Student: The target is a STAS domain-containing protein from Actinoplanes.

Target sequence: MVVTEALAGATVERWQSRLRDAAAGRPARLIVDLRHSPRMDAAAIVLLLQLHRELIRADARLTLRAPVAQVRRMPGPARVDHVLEVEEAR

Starting binder: SMADREVEKLARELFKMIGEVRKEVDAGNIEEAARLQKKLDAKVAVAIKIAKGASEKNKRTVIEILMQASKLEIRIPKTREKRAREKGLIP

Folding the sequences together gives this model.
């Protein structure tokens, strides 16, 4: 799934619906391409972490592709790449 | 605000519950850990909902809770699978 806008403010709710629909298909792996998503707010991070937990419970995985550098540079225990699988853009 | 007070209260409870789940996982009490995790999940869902109206600081607190809970969620299924294999693979 390719996210084509920032995950901030009102867009978070719209993309939450799309991501939950994709997860409802019960994939073994859900890939969220963030190359064209220039920023994330805290609500977006909460969304992605909750999606990760739901997928783990379904014996599936969440992979973020090319997330904005903010996700990688968050300090300490809030650094989501300690929990979420992240891969680089090709 | 009222959302911030609710998140702060839930956060204290959730960090305590995470500690209890971790203790049970570390002790190998995986069925008890899974039971506690179910209770934890219910409160986490409430915290996520309330955090939408909370400050950025309290949203970050919820992020930290989700991070810690997610690490434990990976451990519980792996340990249950290992124990099932041991029971089924050992005569």
């Amino acid at each position: 799934m390719v996210v084509t806008e920032a995950l901030a403010g009102a867009t978070v709710e719209r993309w939450q619906s799309r991501l939950r629909d994709a997860a409802a298909g019960r994939p073994a792996r859900l890939i969220v391409d963030l190359r064209h998503s220039p920023r994330m707010d805290a609500a977006a991070i909460v969304l992605l972490l909750q999606l990760h937990r739901e997928l783990i419970r379904a014996d599936a995985r969440l992979t973020l592709r090319a997330p904005v550098a903010q996700v990688r540079r968050m300090p300490g225990p809030a650094r989501v790449d300690h929990v979420l699988e992240v891969e680089e853009a090709r | 605000s009222m959302a911030d007070r609710e998140v702060e209260k839930l956060a204290r409870e959730l960090f305590k519950m995470i500690g209890e789940v971790r203790k049970e996982v570390d002790a190998g009490n995986i069925e008890e850990a899974a039971r506690l995790q179910k209770k934890l999940d219910a409160k986490v869902a409430v915290a996520i909902k309330i955090a939408k109206g909370a400050s950025e600081k309290n949203k970050r607190t919820v992020i930290e809770i989700l991070m810690q809970a997610s690490k434990l969620e990976i451990r519980i299924p792996k340990t249950r699978e290992k124990r099932a294999r041991e029971k089924g693979l050992i005569p």

All structures and binding effects here are computed, not measured.

Tell me whether D41Y/K52N leaves predicted binding better or worse.

Tutor: Worse, and no reliable pose emerges. Binder Asp41 forms salt bridges with target Arg53 and Arg57, while binder Lys52 only grazes target Gln16. Losing the acid is the likelier cause, though the edits aren't separated. The starting design stays.

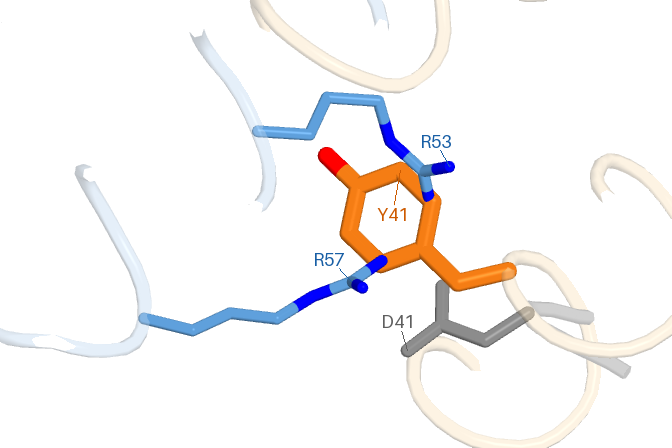
D41Y overlaid on the earlier pose near target Arg53 and Arg57, with the old side chain gray, the new orange and target residues blue. The close-ups each come from a single predicted structure, whose polar contacts are dashed; the text follows the consensus of the predictions, so the two can differ.

Student: I only have budget for variants that improve binding. Does E64K qualify?

Tutor: It doesn't; predicted binding is flat. Binder Glu64 only brushes target Pro77, and lysine finds no lasting contact, so little seems at stake in this design.

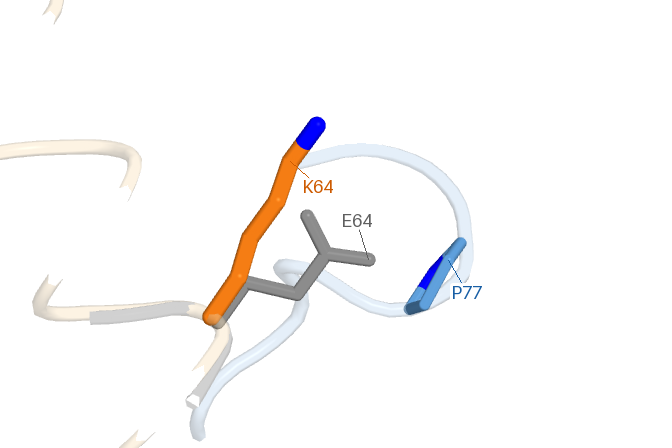
E64K beside target Pro77.

Student: Describe the predicted effect of I63V.

Tutor: Improvement. Binder Ile63, on helix 3, packs against target Ala42, Ile45 and Val46. Valine keeps Ile45, and binder Glu56 gains a hydrogen bond to the target's Ala42 backbone. The smaller side chain may let the helix settle better. We keep it.

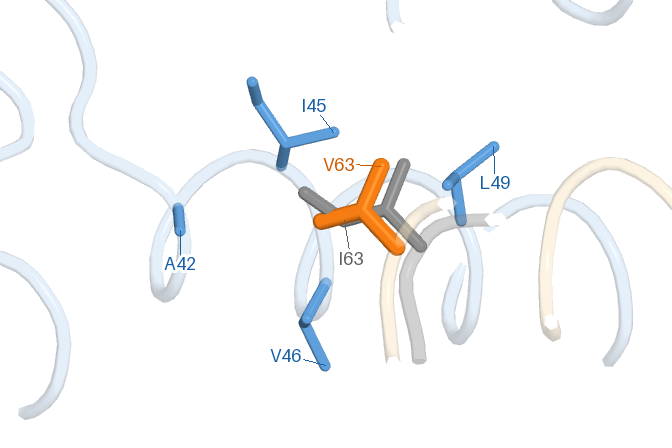
I63V with target Ala42, Ile45, Val46 and Leu49.

Student: Does V44I/K49E/M67A/E81R improve binding, or is it a liability?

Tutor: It improves predicted binding, and all four edits are kept. Binder Met67 packs against target Leu49, Val80 and Val83, which alanine only skims. Binder Glu64 now lies against target Gly76 and Ala78, hydrogen-bonding to the latter's backbone. Removing bulk may let that loop approach, but no edit is isolated. Binder Ile44 and Arg81 just graze the target, and Glu49 makes no stable contact.

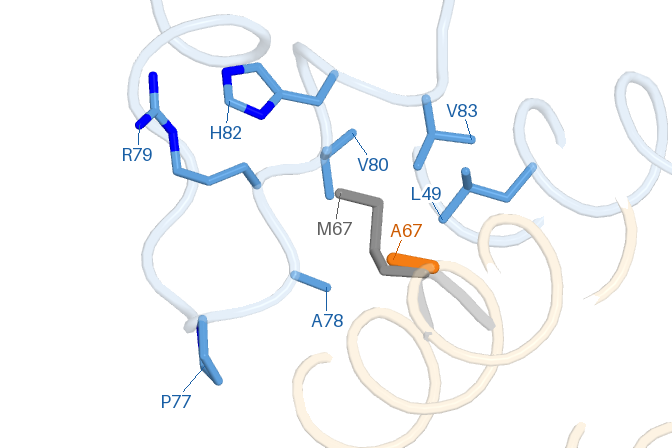
M67A among target Leu49, Ala78, Val80, Val83 and their neighbours.

Student: Is V63I/E64S/A67F/R81H better or worse than the best design so far?

Tutor: Far worse in the predictions, with no dependable pose. It restores bulk at binder positions 63 and 67, removes Glu64's side chain from the target loop, and replaces the lightly touching Arg81. Crowding is plausible, but the blame can't be assigned.

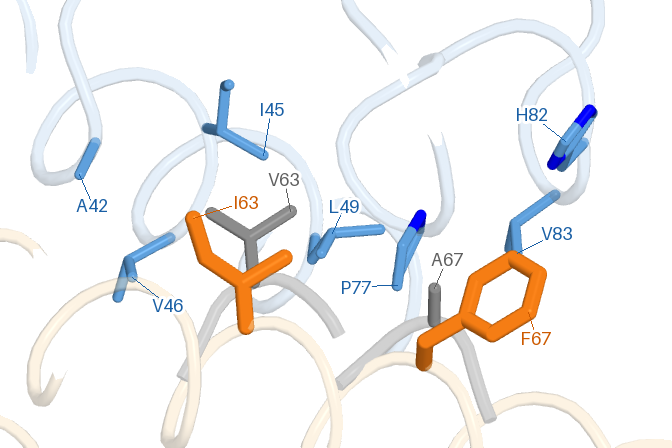
V63I and A67F near target Ala42, Ile45, Val46, Leu49 and Val83.

Student: Does K59V earn a place in my budget?

Tutor: No, predicted binding goes down. Binder Lys59 lies against target Ala42 and Ala43, whereas the shorter valine reaches only Ala42. Binder Glu64 also loses its packing on target Gly76 and Ala78, which may matter more.

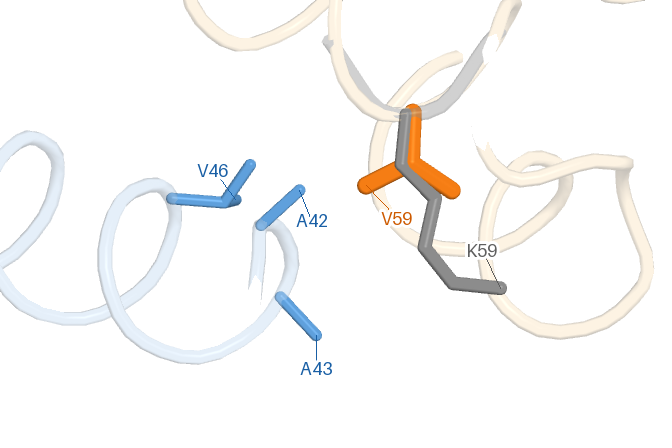
K59V with target Ala42, Ala43 and Val46.

Student: What is the prediction for E64F/K78L?

Tutor: Decline, and a large one. Phenylalanine at binder position 64 touches target Pro77 but loses Gly76, Ala78 and the backbone hydrogen bond. Leucine at 78 gives up a salt bridge to target Asp59. Both replace polar partners with hydrophobic groups, and either could be responsible.

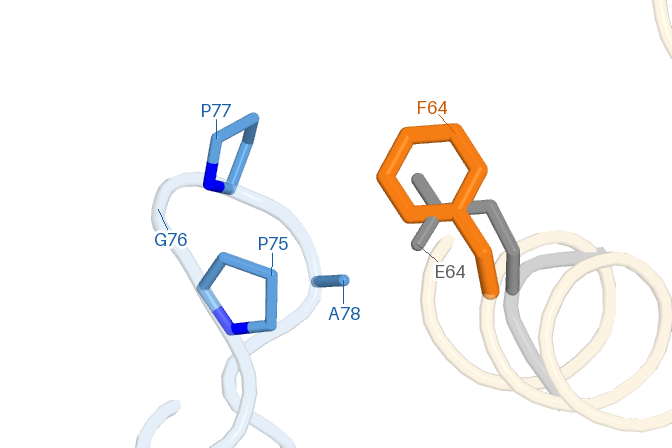
E64F beside the target loop from Pro75 to Ala78.

Student: Is L66H a help or a liability?

Tutor: A serious liability, as modelled. Binder Leu66 packs against target Val46 and Leu49. Histidine touches Leu49 and Val83 instead, and the pose shifts. New hydrogen bonds form to target Gln50, but binder Asp41 loses its salt bridge to target Arg57. A polar ring probably suits this hydrophobic patch poorly.

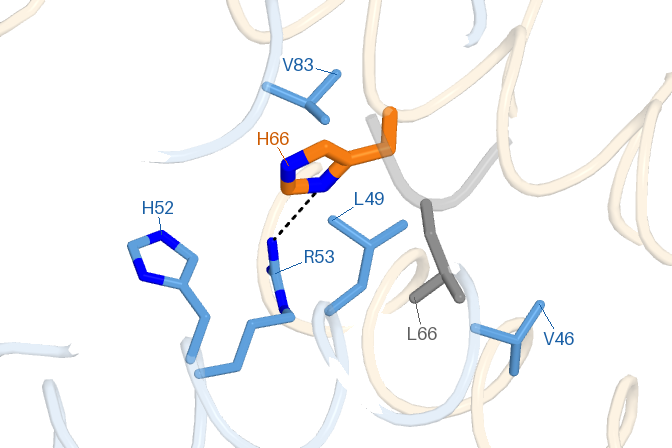
L66H with target Val46, Leu49, His52, Arg53 and Val83.

Student: Tell me whether V62L binds better or worse.

Tutor: Neither; predicted binding looks about equal. Both side chains at binder position 62 rest on target Val46, so the extra carbon finds no new partner. Valine stays.

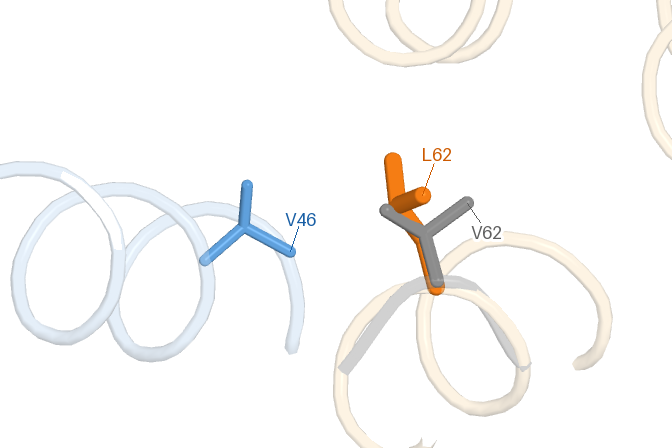
V62L against target Val46.

Student: Does I48V/P77L qualify for my budget?

Tutor: It qualifies; predicted binding goes up, and we keep both. Binder Val48, on helix 2, retains isoleucine's contacts with target Val46 and Gln50. Binder Pro77 has no steady partner, whereas leucine packs against target Ile56 and Arg57. Binder Ile74 also meets that Ile56, and Arg81 gains a salt bridge to target Asp59. Leucine adds hydrophobic surface and suits a helix better than proline, making it the likelier contributor, though it isn't tested alone.

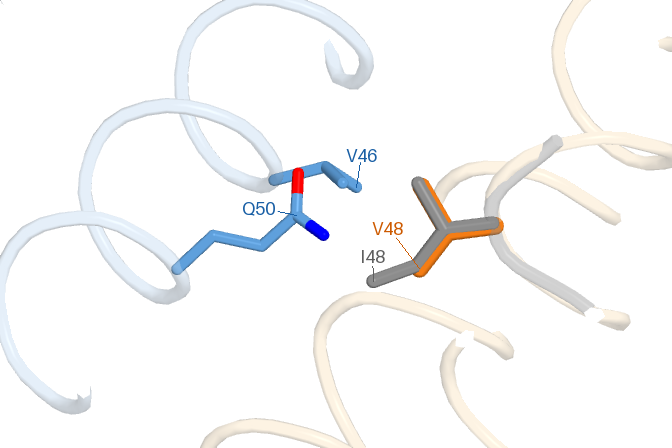
I48V with target Val46 and Gln50.

Student: Sum up the prediction for D41K/S70D/E73Q/R81Q.

Tutor: Decline, a steep one, leaving no trustworthy pose. Binder Asp41 and Glu73 both pair with target Arg53 and Arg57; one becomes positive and the other neutral. Binder Arg81 loses the charge that pairs with target Asp59, and Ser70, against target Arg53, becomes acidic. Disrupted charge pairing is a reasonable inference, without singling out an edit.

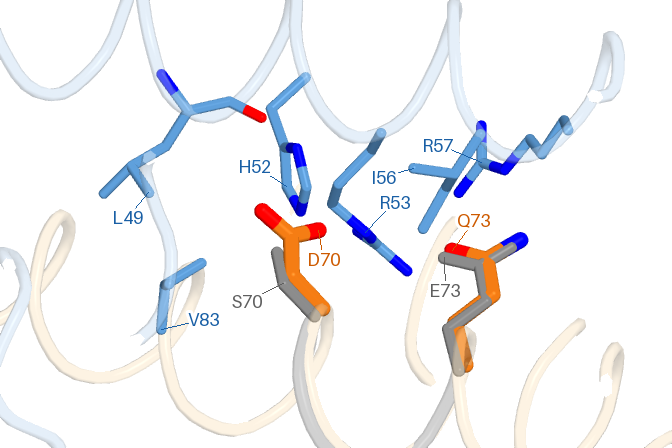
S70D and E73Q overlaid on the earlier pose, near target Arg53, Ile56 and Arg57.

Student: On the best design so far, does K59V improve binding or hurt it?

Tutor: Neither; here it's predicted to be neutral. Valine again keeps target Ala42 and loses Ala43, and binder Glu56 loses its hydrogen bond. This time binder Glu64 holds on to the target loop, so the earlier penalty may depend on the surrounding design. Lysine stays.

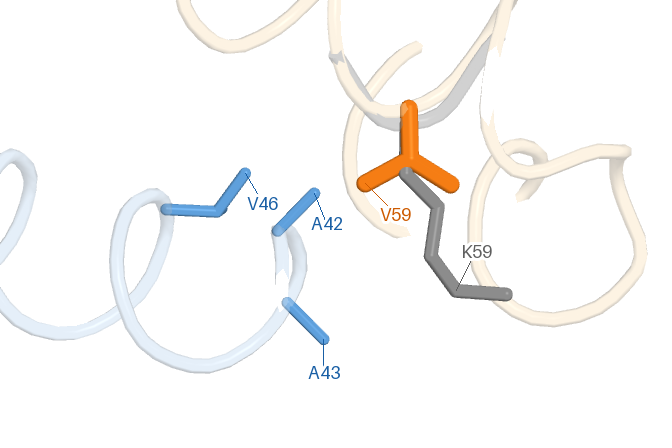
K59V near target Ala42, Ala43 and Val46.

Student: Does R81V leave binding better or worse?

Tutor: Worse, by prediction. Binder Arg81 forms a salt bridge with target Asp59 and a hydrogen bond to the target's Ile56 backbone. Valine does neither, and binder Leu77 slips off that Ile56. Arginine's reach and charge both appear useful.

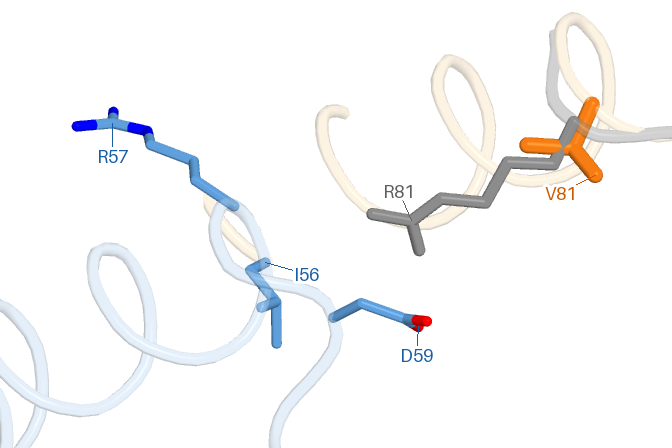
R81V with target Ile56, Arg57 and Asp59.

Student: Is K82R worth my budget?

Tutor: No, computed binding is flat. Neither residue at binder position 82 makes lasting contact with the target, and the charge is unchanged.

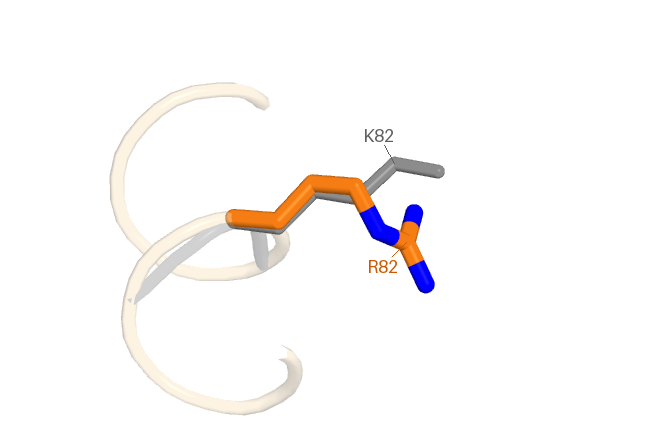
K82R, with no target residue close enough to draw.

Student: Give me a verdict on the prediction on N58T.

Tutor: Improvement, so it is kept. Neither Asn58 nor Thr58 in the binder steadily touches the target. Binder Glu56 gains packing on target Ala42, while binder Ser70 loses it on target Arg53. These contacts don't explain the gain.

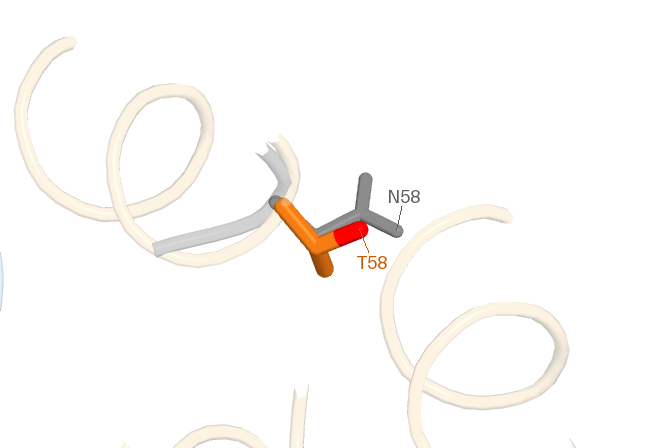
N58T, with no target residue near enough to show.

Student: Is I74V an improvement or a liability?

Tutor: Neither; it's neutral in the predictions. Binder Ile74 packs against target Ile56, while valine only skims that residue and His52. The position seems to tolerate trimming, but isoleucine stays.

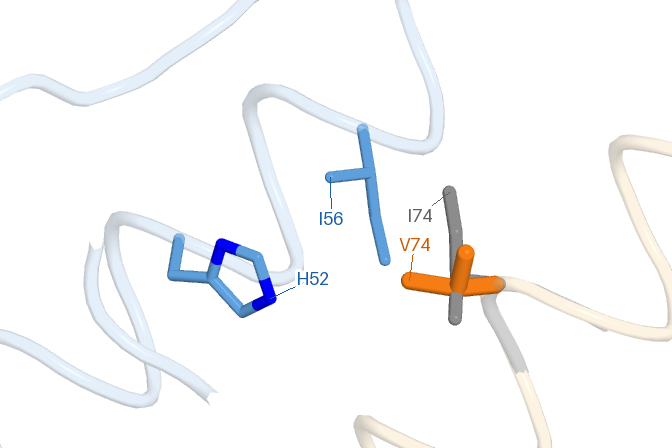
I74V beside target His52 and Ile56.

Student: Which design is best overall, and what does this target want?

Tutor: The best carries V44I/I48V/K49E/N58T/I63V/M67A/P77L/E81R, and is predicted to bind far better than the start, with a confident interface.

Final binder: SMADREVEKLARELFKMIGEVRKEVDAGNIEEAARLQKKLDAKIAVAVEIAKGASEKTKRTVVEILAQASKLEIRILKTRRKRAREKGLIP

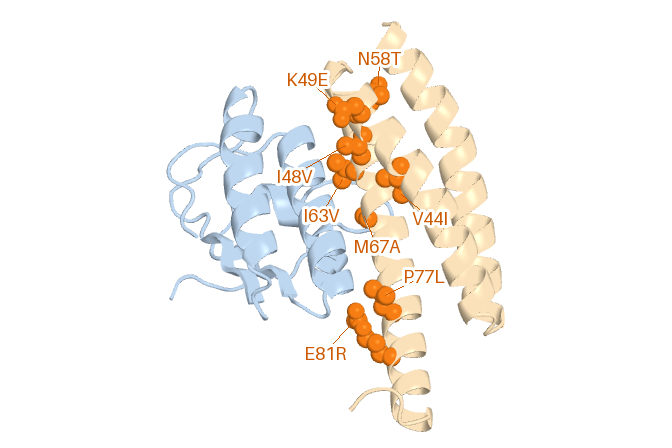
The final complex, with the target pale blue, the binder pale orange and side chains that differ from the start as orange spheres.

The predictions favor a hydrophobic centre of modest side chains. Binder Val48, Val63 and Leu66 cover the target's Ala42, Ile45, Val46 and Leu49, with the small Ala67 alongside. Further along helix 3, binder Ile74 and Leu77 cover target Ile56.

Around that centre, they favor matched charges: binder Asp41 and Glu73 facing target Arg53 and Arg57, and binder Arg81 reaching target Asp59. Binder Glu64 and Lys71 hydrogen-bond to the target's Ala78 backbone, and binder Glu56 to that of Ala42.

They argue against histidine at binder position 66 and a short hydrophobic residue at 81. Removing the acids at 41 and 73, adding bulk at 63 and 67, or putting an aromatic ring at 64 also looks risky, though that evidence comes mostly from combined edits. The conservative swaps at 62, 74 and 82 bring no predicted gain.